# Antibody Fv substitutions against a CENP-V/GFA domain-containing protein

The target was a bacterial CENP-V/GFA domain-containing protein: MPKARSGGCQCGRIRFRAESLRDNSHVCHCRMCQKATGNFFAALVGVPYTDFQWTRGTPAEFNSSEKARRGFCRDCGTPLYYRHEDNQHISMSIGAFDDPASIPLNFQLGMEGRLPQMDQFEVLDDFGSTEDDMPEEAARIRASNNQHPDQDTEDWTPKA

The starting Fv, numbered sequentially along each chain (H: heavy, L: light; target residues unprefixed), was: VH: EVQLVQSGAEVKKPGASVKVSCKASGYTFAAYYMHWVRQAPGQGLEWIGYIFPALDKTTYRRKFQGRVTMTADTSTSTVYMELSSLRSEDTAVYYCARVIEGVFDLGLDYWGQGTLVTVSS VL: DVQVTQSPSSLSASVGDRVTITCRSSQSVSFHEDMSTLSWYLHKPGKAPQLLIYEISRRLSGVPDRFSGSGSGTDFTLTISSLQPEDFATYYCQQAYDGEYTFGQGTKVEIK

Predicted complex (target, then binder):
């Protein structure tokens, strides 16, 4: 049986549980996904409606088109999902899962919108990690950020 | 093993109604759209509409709006299509078909065996 | 309303021939935001239709690799690279758009 997964928004006001994932994890390069995420693309994976549950809070939803809906946290802005009213599943942002590295990508689409910067990732100058290069700044960020931990919590309140 | 088993052939008079059943097995019934498609003699395939049991959602092709009703019984994993005010041009083989699990859940991967409905005076 | 037109309406071919069937839709296929796609089916008399290709070019598991789909926008193609005896049938393309399905009129592939 597939392993159940959890996730949520950055501030922790919205949490979800997925009992299984569709074999459809992907990157969409289309212009609407770029706008919706504020990124070069959206990385998404489907969860059947019968395997999906909001476990804390309810996201805000934008009517992206006649039948496309995009959910996000009203408080922290995290883009959480895309859904189409005719789909049998909800498409969750892979970055919203507590362990996004465990979700491999299978394909990409929206190639008409693919930005040329995608060809640059492997050849960009690598300035390393904040942990290695700026350890005191990394420690300050860990001590002060308002990010929900990468696991379910019983009680969680972000700092003001 | 996904299977869709339809009810048997029907002979009806013009103006009557027919109710065709489609019993599903081998998958989570409520989680998949079920479509109905027909083929009249010597004609191509014609889409009628669908039902999505998980959200209690139906959509019908405009041509059939007002004459077709689709329902689902989740306790028996069965979809029904009722077509009323029958005419001779409604004579066809009627198929139920399940939506594939794709990227966009579009396409009909498993089909019932078909139900012949004959409308004659 | 979406109109889907196949070409040709029928053709005669021999075993081993390369067969090409085209499908033109009045509505452009757009995947993500409008959830529109195109599929291909095979249908023999007395049998239920069989899905061959979905999402333009994805072969259903178990469909032989001699079947391939391609296209974009409004123009799509099913190719059978080397026709086999079991491939003599009627083929349908089908567009899904705005929650509704539209089949082409069909292409009958007959033995020469």
């Amino acid at each position: 049986m597939p392993k159940a997964r959890s996730g949520g928004c950055q501030c922790g006001r919205i949490r979800f549980r997925a009992e299984s994932l569709r074999d459809n994890s992907h990157v969409c390069h289309c212009r609407m996904c770029q706008k919706a995420t504020g990124n070069f693309f959206a990385a998404l994976v489907g969860v059947p409606y019968t395997d999906f549950q909001w476990t804390r809070g309810t996201p805000a939803e934008f009517n992206s088109s006649e039948k496309a809906r995009r959910g996000f946290c009203r408080d922290c802005g995290t883009p959480l999902y895309y859904r189409h009213e005719d789909n049998q599943h909800i498409s969750m942002s892979i970055g919203a899962f507590d362990d996004p590295a465990s979700i491999p990508l299978n394909f990409q689409l929206g190639m008409e919108g693919r930005l040329p910067q995608m060809d640059q990732f492997e050849v960009l100058d690598d300035f390393g990690s904040t942990e290695d290069d700026m350890p005191e700044e990394a420690a300050r960020i860990r001590a002060s950020n308002n990010q929900h931990p990468d696991q379910d919590t019983e009680d969680w309140t972000p700092k003001a | 093993e996904v299977q869709l088993v339809q009810s048997g052939a029907e002979v009806k008079k013009p103006g009557a109604s027919v109710k065709v059943s489609c019993k599903a097995s081998g998958y989570t019934f409520a989680a998949y759209y079920m479509h109905w498609v027909r083929q009249a003699p010597g004609q191509g395939l014609e889409w009628i509409g669908y039902i999505f049991p998980a959200l209690d959602k139906t959509t019908y092709r405009r041509k059939f709006q007002g004459r077709v009703t689709m329902t689902a019984d989740t306790s028996t994993s069965t979809v029904y299509m009722e077509l009323s005010s029958l005419r001779s041009e409604d004579t066809a083989v009627y198929y139920c078909a399940r939506v594939i699990e794709g990227v966009f859940d579009l396409g009909l991967d498993y089909w019932g065996q078909g139900t012949l409905v004959t409308v004659s005076s | 309303d979406v109109q889907v037109t196949q070409s040709p309406s029928s053709l005669s071919a021999s075993v081993g021939d390369r067969v090409t069937i085209t499908c033109r839709s009045s509505q452009s296929v757009s995947f993500h935001e409008d959830m529109s796609t195109l599929s291909w089916y095979l249908h023999k008399p007395g049998k239920a239709p069989q899905l061959l290709i979905y999402e333009i070019s994805r072969r259903l598991s178990g469909v032989p690799d001699r079947f391939s789909g391609s296209g974009s926008g409004t123009d799509f193609t099913l190719t059978i690279s080397s026709l086999q005896p079991e491939d003599f049938a009627t083929y349908y393309c089908q567009q899904a758009y705005d929650g509704e399905y539209t089949f082409g009129q069909g292409t009958k592939v007959e033995i020469k």

All structures here were computed, so every effect on binding is a prediction rather than a measurement.

## Step 1: L:D98S

L:D98S, in CDR-L3, was predicted to boost binding over the starting design. The aspartate had formed a salt bridge and a backbone hydrogen bond with K67, but also sat near the negative E66. Serine only grazed this target loop, while L:D34 gained a hydrogen bond to the K67 backbone. Relief of charge repulsion may have outweighed the lost salt bridge. This variant became the reference, the design on which further substitutions were made and judged.

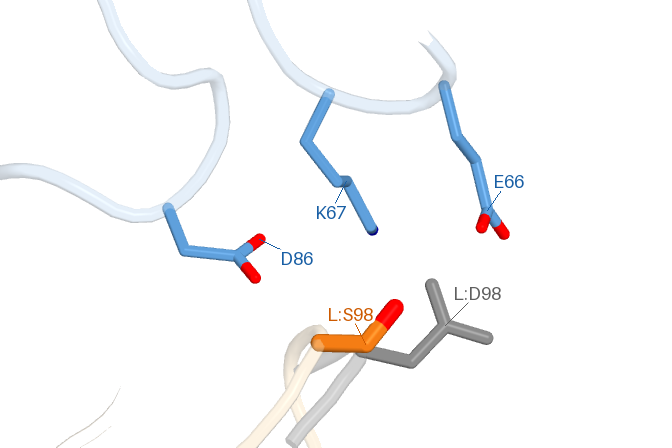
L:D98S is shown beside E66, K67 and D86, with the old side chain gray, the new one orange and target residues blue. These views use one predicted model apiece and draw its polar contacts as dashes; the description keeps to bonds found in a majority of the models.

## Step 2: H:V99T

With H:V99T, in CDR-H3, the modelled interface deteriorated sharply. Valine had rested against Q88, and the variant could not be placed reliably on the target. Threonine has nearly the same shape, so its hydroxyl may have lacked a partner, though the contacts did not explain so large an effect. Valine was kept.

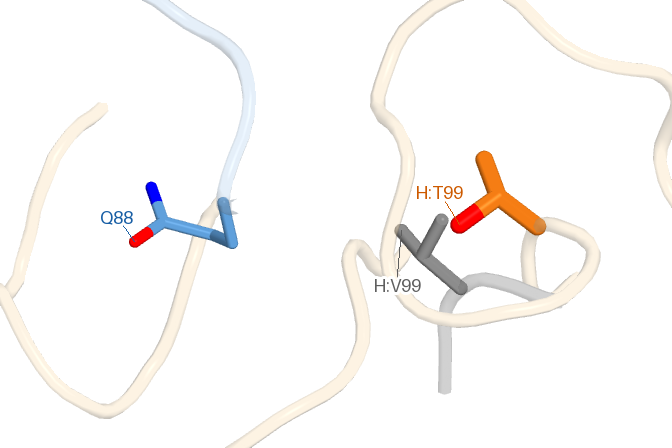
H:V99T is shown with target Q88.

## Step 3: H:A31R

The CDR-H1 substitution H:A31R was predicted to be helpful. Alanine had touched only T50. Arginine kept that contact, lay against P48 and formed a salt bridge with D51, suggesting that both its reach and its positive charge suited this patch. It was carried into the reference.

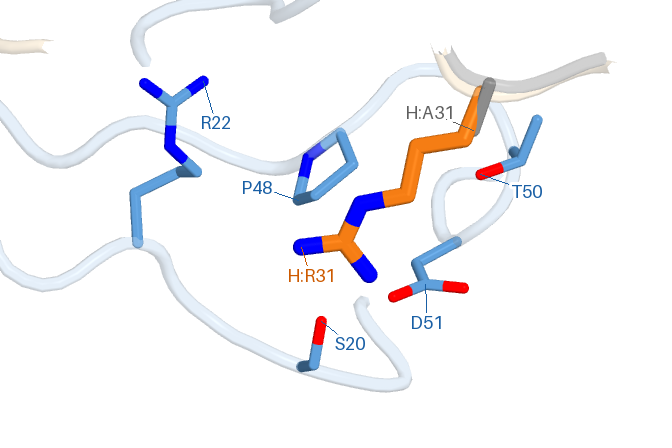
H:A31R is shown among target S20, R22, P48, T50 and D51.

## Step 4: H:E101Y

H:E101Y, in CDR-H3, was predicted to diminish binding greatly. Glutamate had lain against R22 and formed a salt bridge with it, whereas the tyrosine variant had no dependable binding pose. A neutral, bulky ring probably could not replace the charge pair. The reference was unchanged.

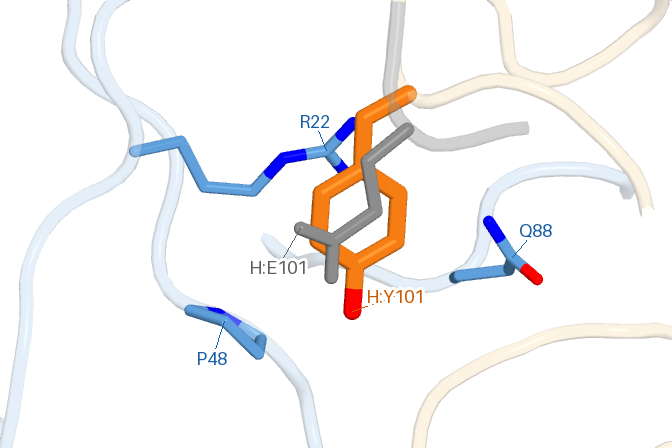
H:E101Y appears with target R22, P48 and Q88.

## Step 5: L:E33D

Shortening a CDR-L1 side chain through L:E33D was predicted to be very harmful. Glutamate had made a salt bridge with R70, a hydrogen bond to S64 and a backbone hydrogen bond with Y82, while packing against M32, S65 and A68. No convincing complex emerged with aspartate. Since the charge was preserved, the likely problem was insufficient reach, and glutamate stayed.

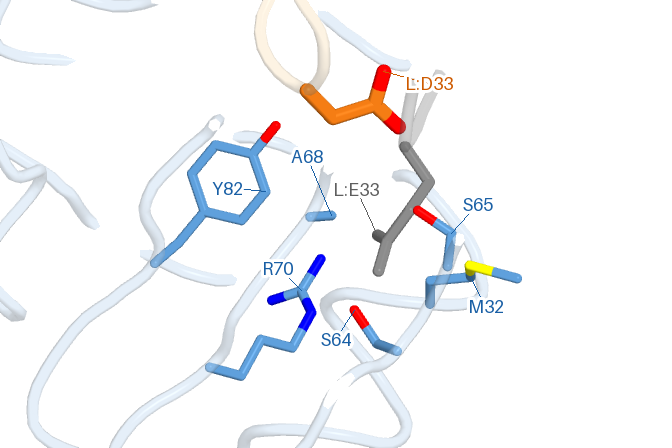
L:E33D is overlaid on the reference pose, with target M32, S64, S65, A68, R70 and Y82.

## Step 6: H:Y32W

The modelled interface deteriorated severely with H:Y32W in CDR-H1. Tyrosine had packed against Q88, but the tryptophan variant's position on the target was uncertain. The larger ring system may have crowded the site or disturbed its own loop. The substitution was dropped.

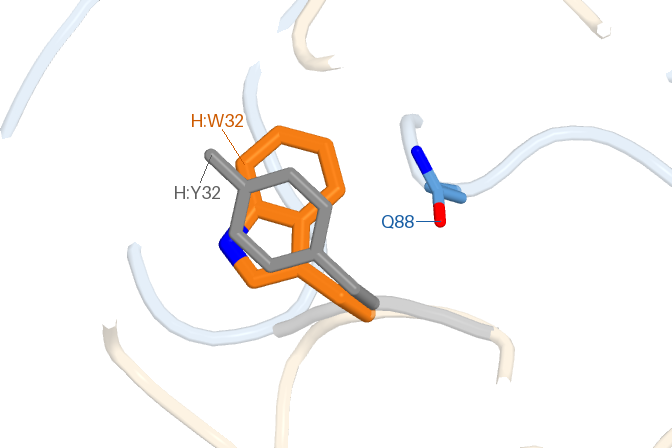
H:Y32W is superimposed on the reference pose beside target Q88.

## Step 7: H:Y33K

With H:Y33K, also in CDR-H1, the modelled interface improved. Tyrosine had lain across D86, N87 and Q88 and hydrogen-bonded to the backbone of E85 and N87. Lysine instead bonded to the D86 backbone and preserved the backbone hydrogen bond with Q88. Elsewhere, L:M35 gained packing against N87, L:D34 lost its bond to K67, and H:R31 came near the similarly charged R22.

A flexible, positive side chain may have suited the acidic E85–D86 loop better than a ring did, although the accompanying shifts made the cause hard to isolate. This variant became the reference.

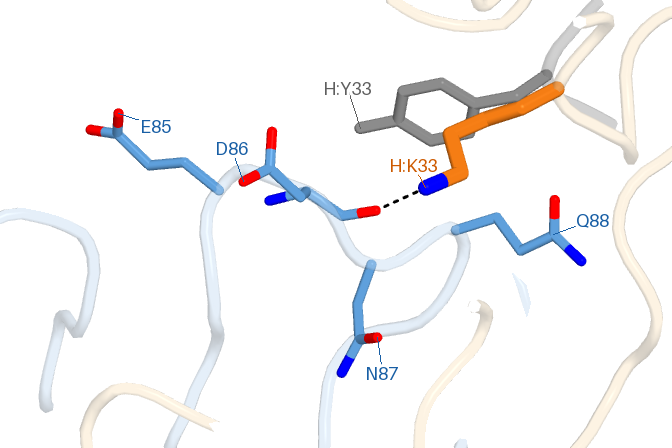
H:Y33K is shown against target E85, D86, N87 and Q88.

## Step 8: L:M35L

L:M35L, in CDR-L1, was predicted to be harmless. Leucine packed against H84 and N87 as methionine had, consistent with two similarly sized nonpolar side chains doing the same job. Without a clear gain, the reference kept methionine.

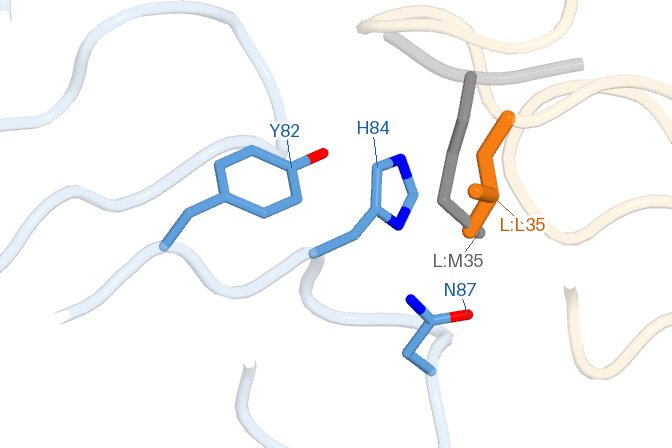
L:M35L appears beside target Y82, H84 and N87.

## Step 9: H:G102E

In CDR-H3, H:G102E was predicted to diminish binding sharply. Glycine had used its backbone to hydrogen-bond with R22. Glutamate offered a complementary charge, yet yielded no trustworthy pose. The loop may have needed glycine's small size or its access to unusual backbone angles, and glycine was retained.

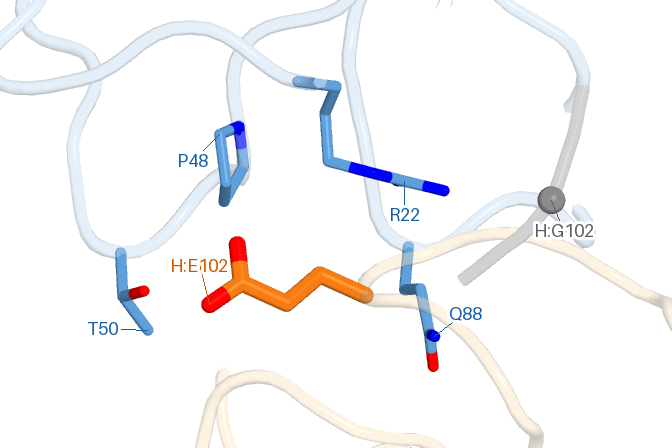
H:G102E is laid over the reference pose, with target R22, P48, T50 and Q88.

## Step 10: H:D105I

H:D105I, further along CDR-H3, was predicted to be highly harmful. Aspartate had formed a salt bridge with R22, packed against Q88 and hydrogen-bonded to H89 and the Q88 backbone, while its own backbone bonded to N87. The isoleucine variant could not be positioned with confidence, plausibly because a hydrocarbon side chain can supply neither charge nor hydrogen bonds. Aspartate stayed.

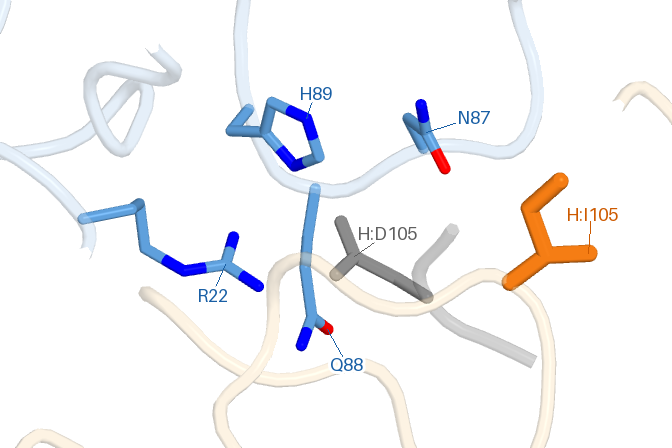
H:D105I is overlaid on the reference pose among target R22, N87, Q88 and H89.

## Step 11: H:L55Y

After H:L55Y in CDR-H2, the modelled interface deteriorated greatly. Both leucine and tyrosine packed against Y49, so the contacts did not account for the difference. The reference kept leucine.

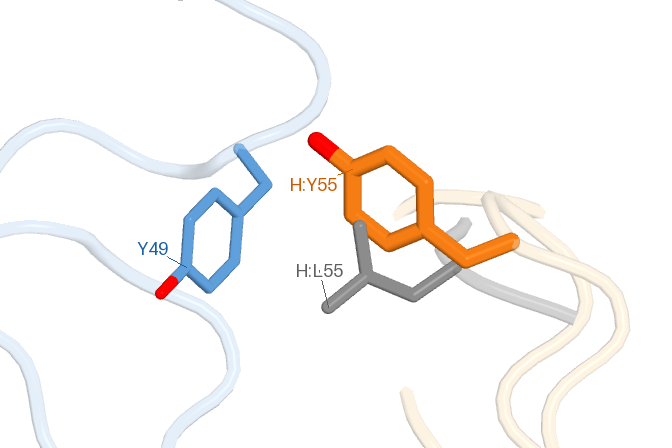
H:L55Y is shown next to target Y49.

## Step 12: L:M35G

Removing a CDR-L1 side chain with L:M35G was predicted to be very harmful. Methionine had rested on H84 and N87, whereas glycine made no lasting contact with the target. Lost packing, perhaps combined with a looser loop, was the likely cost. The substitution was not kept.

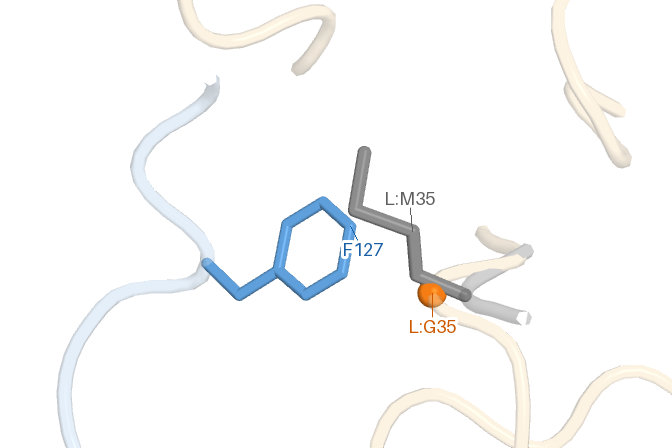
L:M35G is shown with target F127, with the reference binder laid onto the variant's pose.

## Step 13: H:R31Q

H:R31Q, in CDR-H1, was predicted to diminish binding. Glutamine kept the P48 contact, added packing and a hydrogen bond with T50, and removed the like-charge pairing with R22, but gave up the salt bridge to D51. Since alanine had also lacked that bridge and fared worse than arginine, the charge pair seemed worth more than these compensations. Arginine remained.

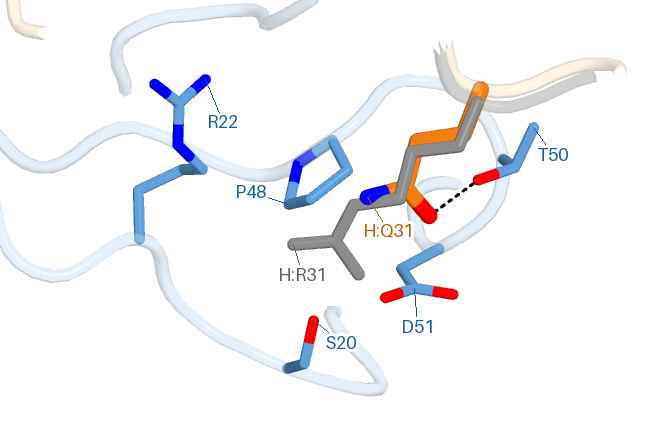
H:R31Q appears among target S20, R22, P48, T50 and D51.

## Step 14: L:M35F

The modelled interface held about level with L:M35F. Phenylalanine preserved the packing against H84 and N87, and L:D34 regained its hydrogen bond to the K67 backbone. Together with the leucine and glycine results, this suggested that the position needed nonpolar bulk but accepted several shapes. Methionine stayed in the reference.

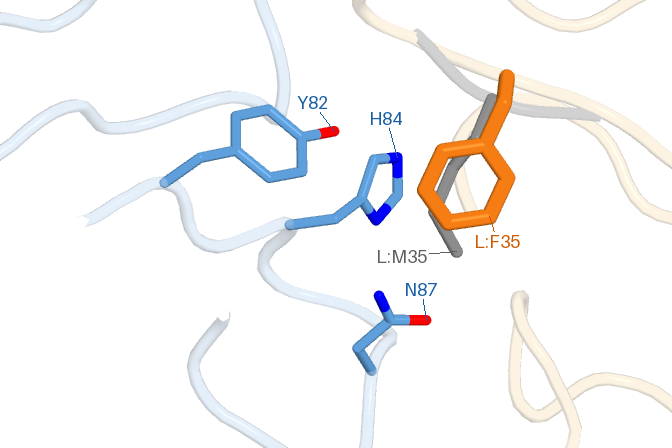
L:M35F is shown with target Y82, H84 and N87.

## Step 15: H:V99Q

The CDR-H3 substitution H:V99Q was predicted to be harmless. Glutamine still packed against Q88 and added a hydrogen bond to the D86 backbone. Nearby, H:K57 switched its salt bridge from D86 to E85, H:K33 gained a bond to the E85 backbone, and H:Y50 lost its bond to D86. L:E33 gained a hydrogen bond to S65 but lost packing against A68.

These gains and losses apparently cancelled, and valine was retained. Because glutamine was tolerated, polarity alone could not explain the threonine result; the longer side chain may have reached a partner that threonine could not.

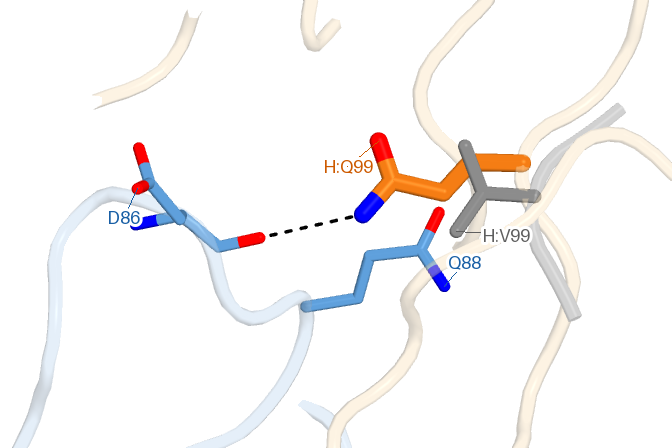
H:V99Q appears beside target D86 and Q88.

## Step 16: H:E101P

H:E101P was predicted to diminish binding severely. It removed the glutamate that paired with R22, and no reliable bound arrangement was found. Proline may also have distorted CDR-H3, but the lost negative charge was an explanation shared with the tyrosine variant. The reference kept glutamate.

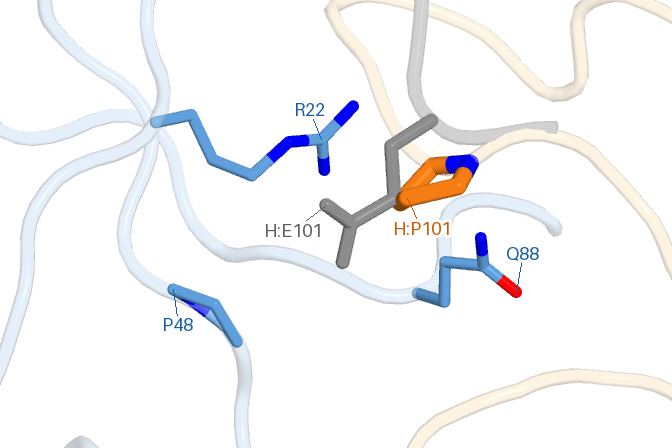
H:E101P is superimposed on the reference pose, with target R22, P48 and Q88.

## Step 17: H:A30L

With H:A30L in CDR-H1, the modelled interface deteriorated sharply. Alanine had only brushed T50, yet the leucine variant had no well-defined pose. That slight contact did little to explain the result, though leucine may have been too large for the site. Alanine was kept.

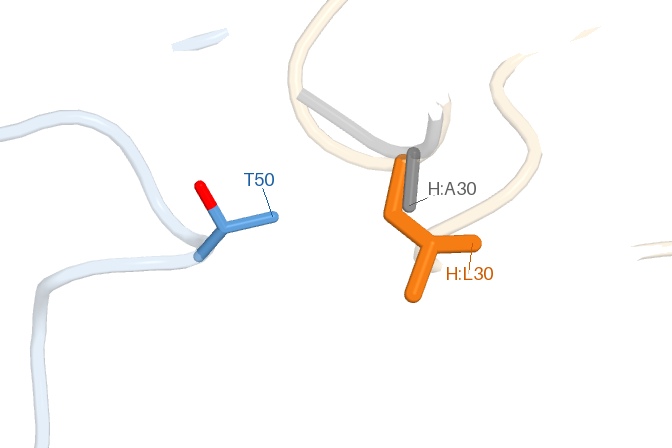
H:A30L is laid over the reference pose near target T50.

## The combined design: L:D98S, H:A31R and H:Y33K

The best design overall was the reference established in step 7: VH: EVQLVQSGAEVKKPGASVKVSCKASGYTFARYKMHWVRQAPGQGLEWIGYIFPALDKTTYRRKFQGRVTMTADTSTSTVYMELSSLRSEDTAVYYCARVIEGVFDLGLDYWGQGTLVTVSS VL: DVQVTQSPSSLSASVGDRVTITCRSSQSVSFHEDMSTLSWYLHKPGKAPQLLIYEISRRLSGVPDRFSGSGSGTDFTLTISSLQPEDFATYYCQQAYSGEYTFGQGTKVEIK

Together, its three substitutions were predicted to boost binding greatly over the start, and its interface was modelled with confidence.

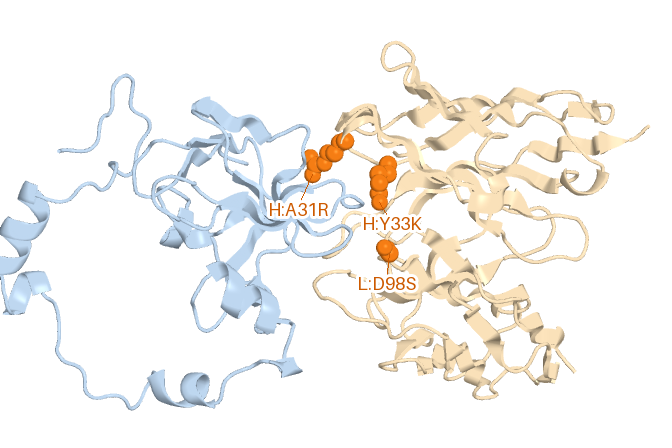
The whole final complex is shown with the target pale blue, the binder pale orange and the side chains that differ from the start as orange spheres.

## What the predictions favored

The predictions favored precisely placed acids opposite the target's arginines: H:E101 and H:D105 at R22, and the full length of glutamate at L:E33 for R70. Near target acids, they favored positive or neutral residues: H:R31 at D51, H:K33 at the E85–D86 loop, and a small, uncharged L:S98 beside E66. H:Y50 and H:K57 also bonded to D86, and H:F52 and H:V103 packed against Y49 and F107 respectively, but these positions were never varied.

For packing, the models favored methionine, leucine or phenylalanine at L:35 against H84 and N87, valine or glutamine at H:99 against Q88, and leucine over tyrosine at H:55 against Y49. They argued against removing the acids at R22, shortening L:E33, stripping the side chain from L:M35, placing threonine at H:99, or adding bulk at H:A30, H:Y32 or H:G102.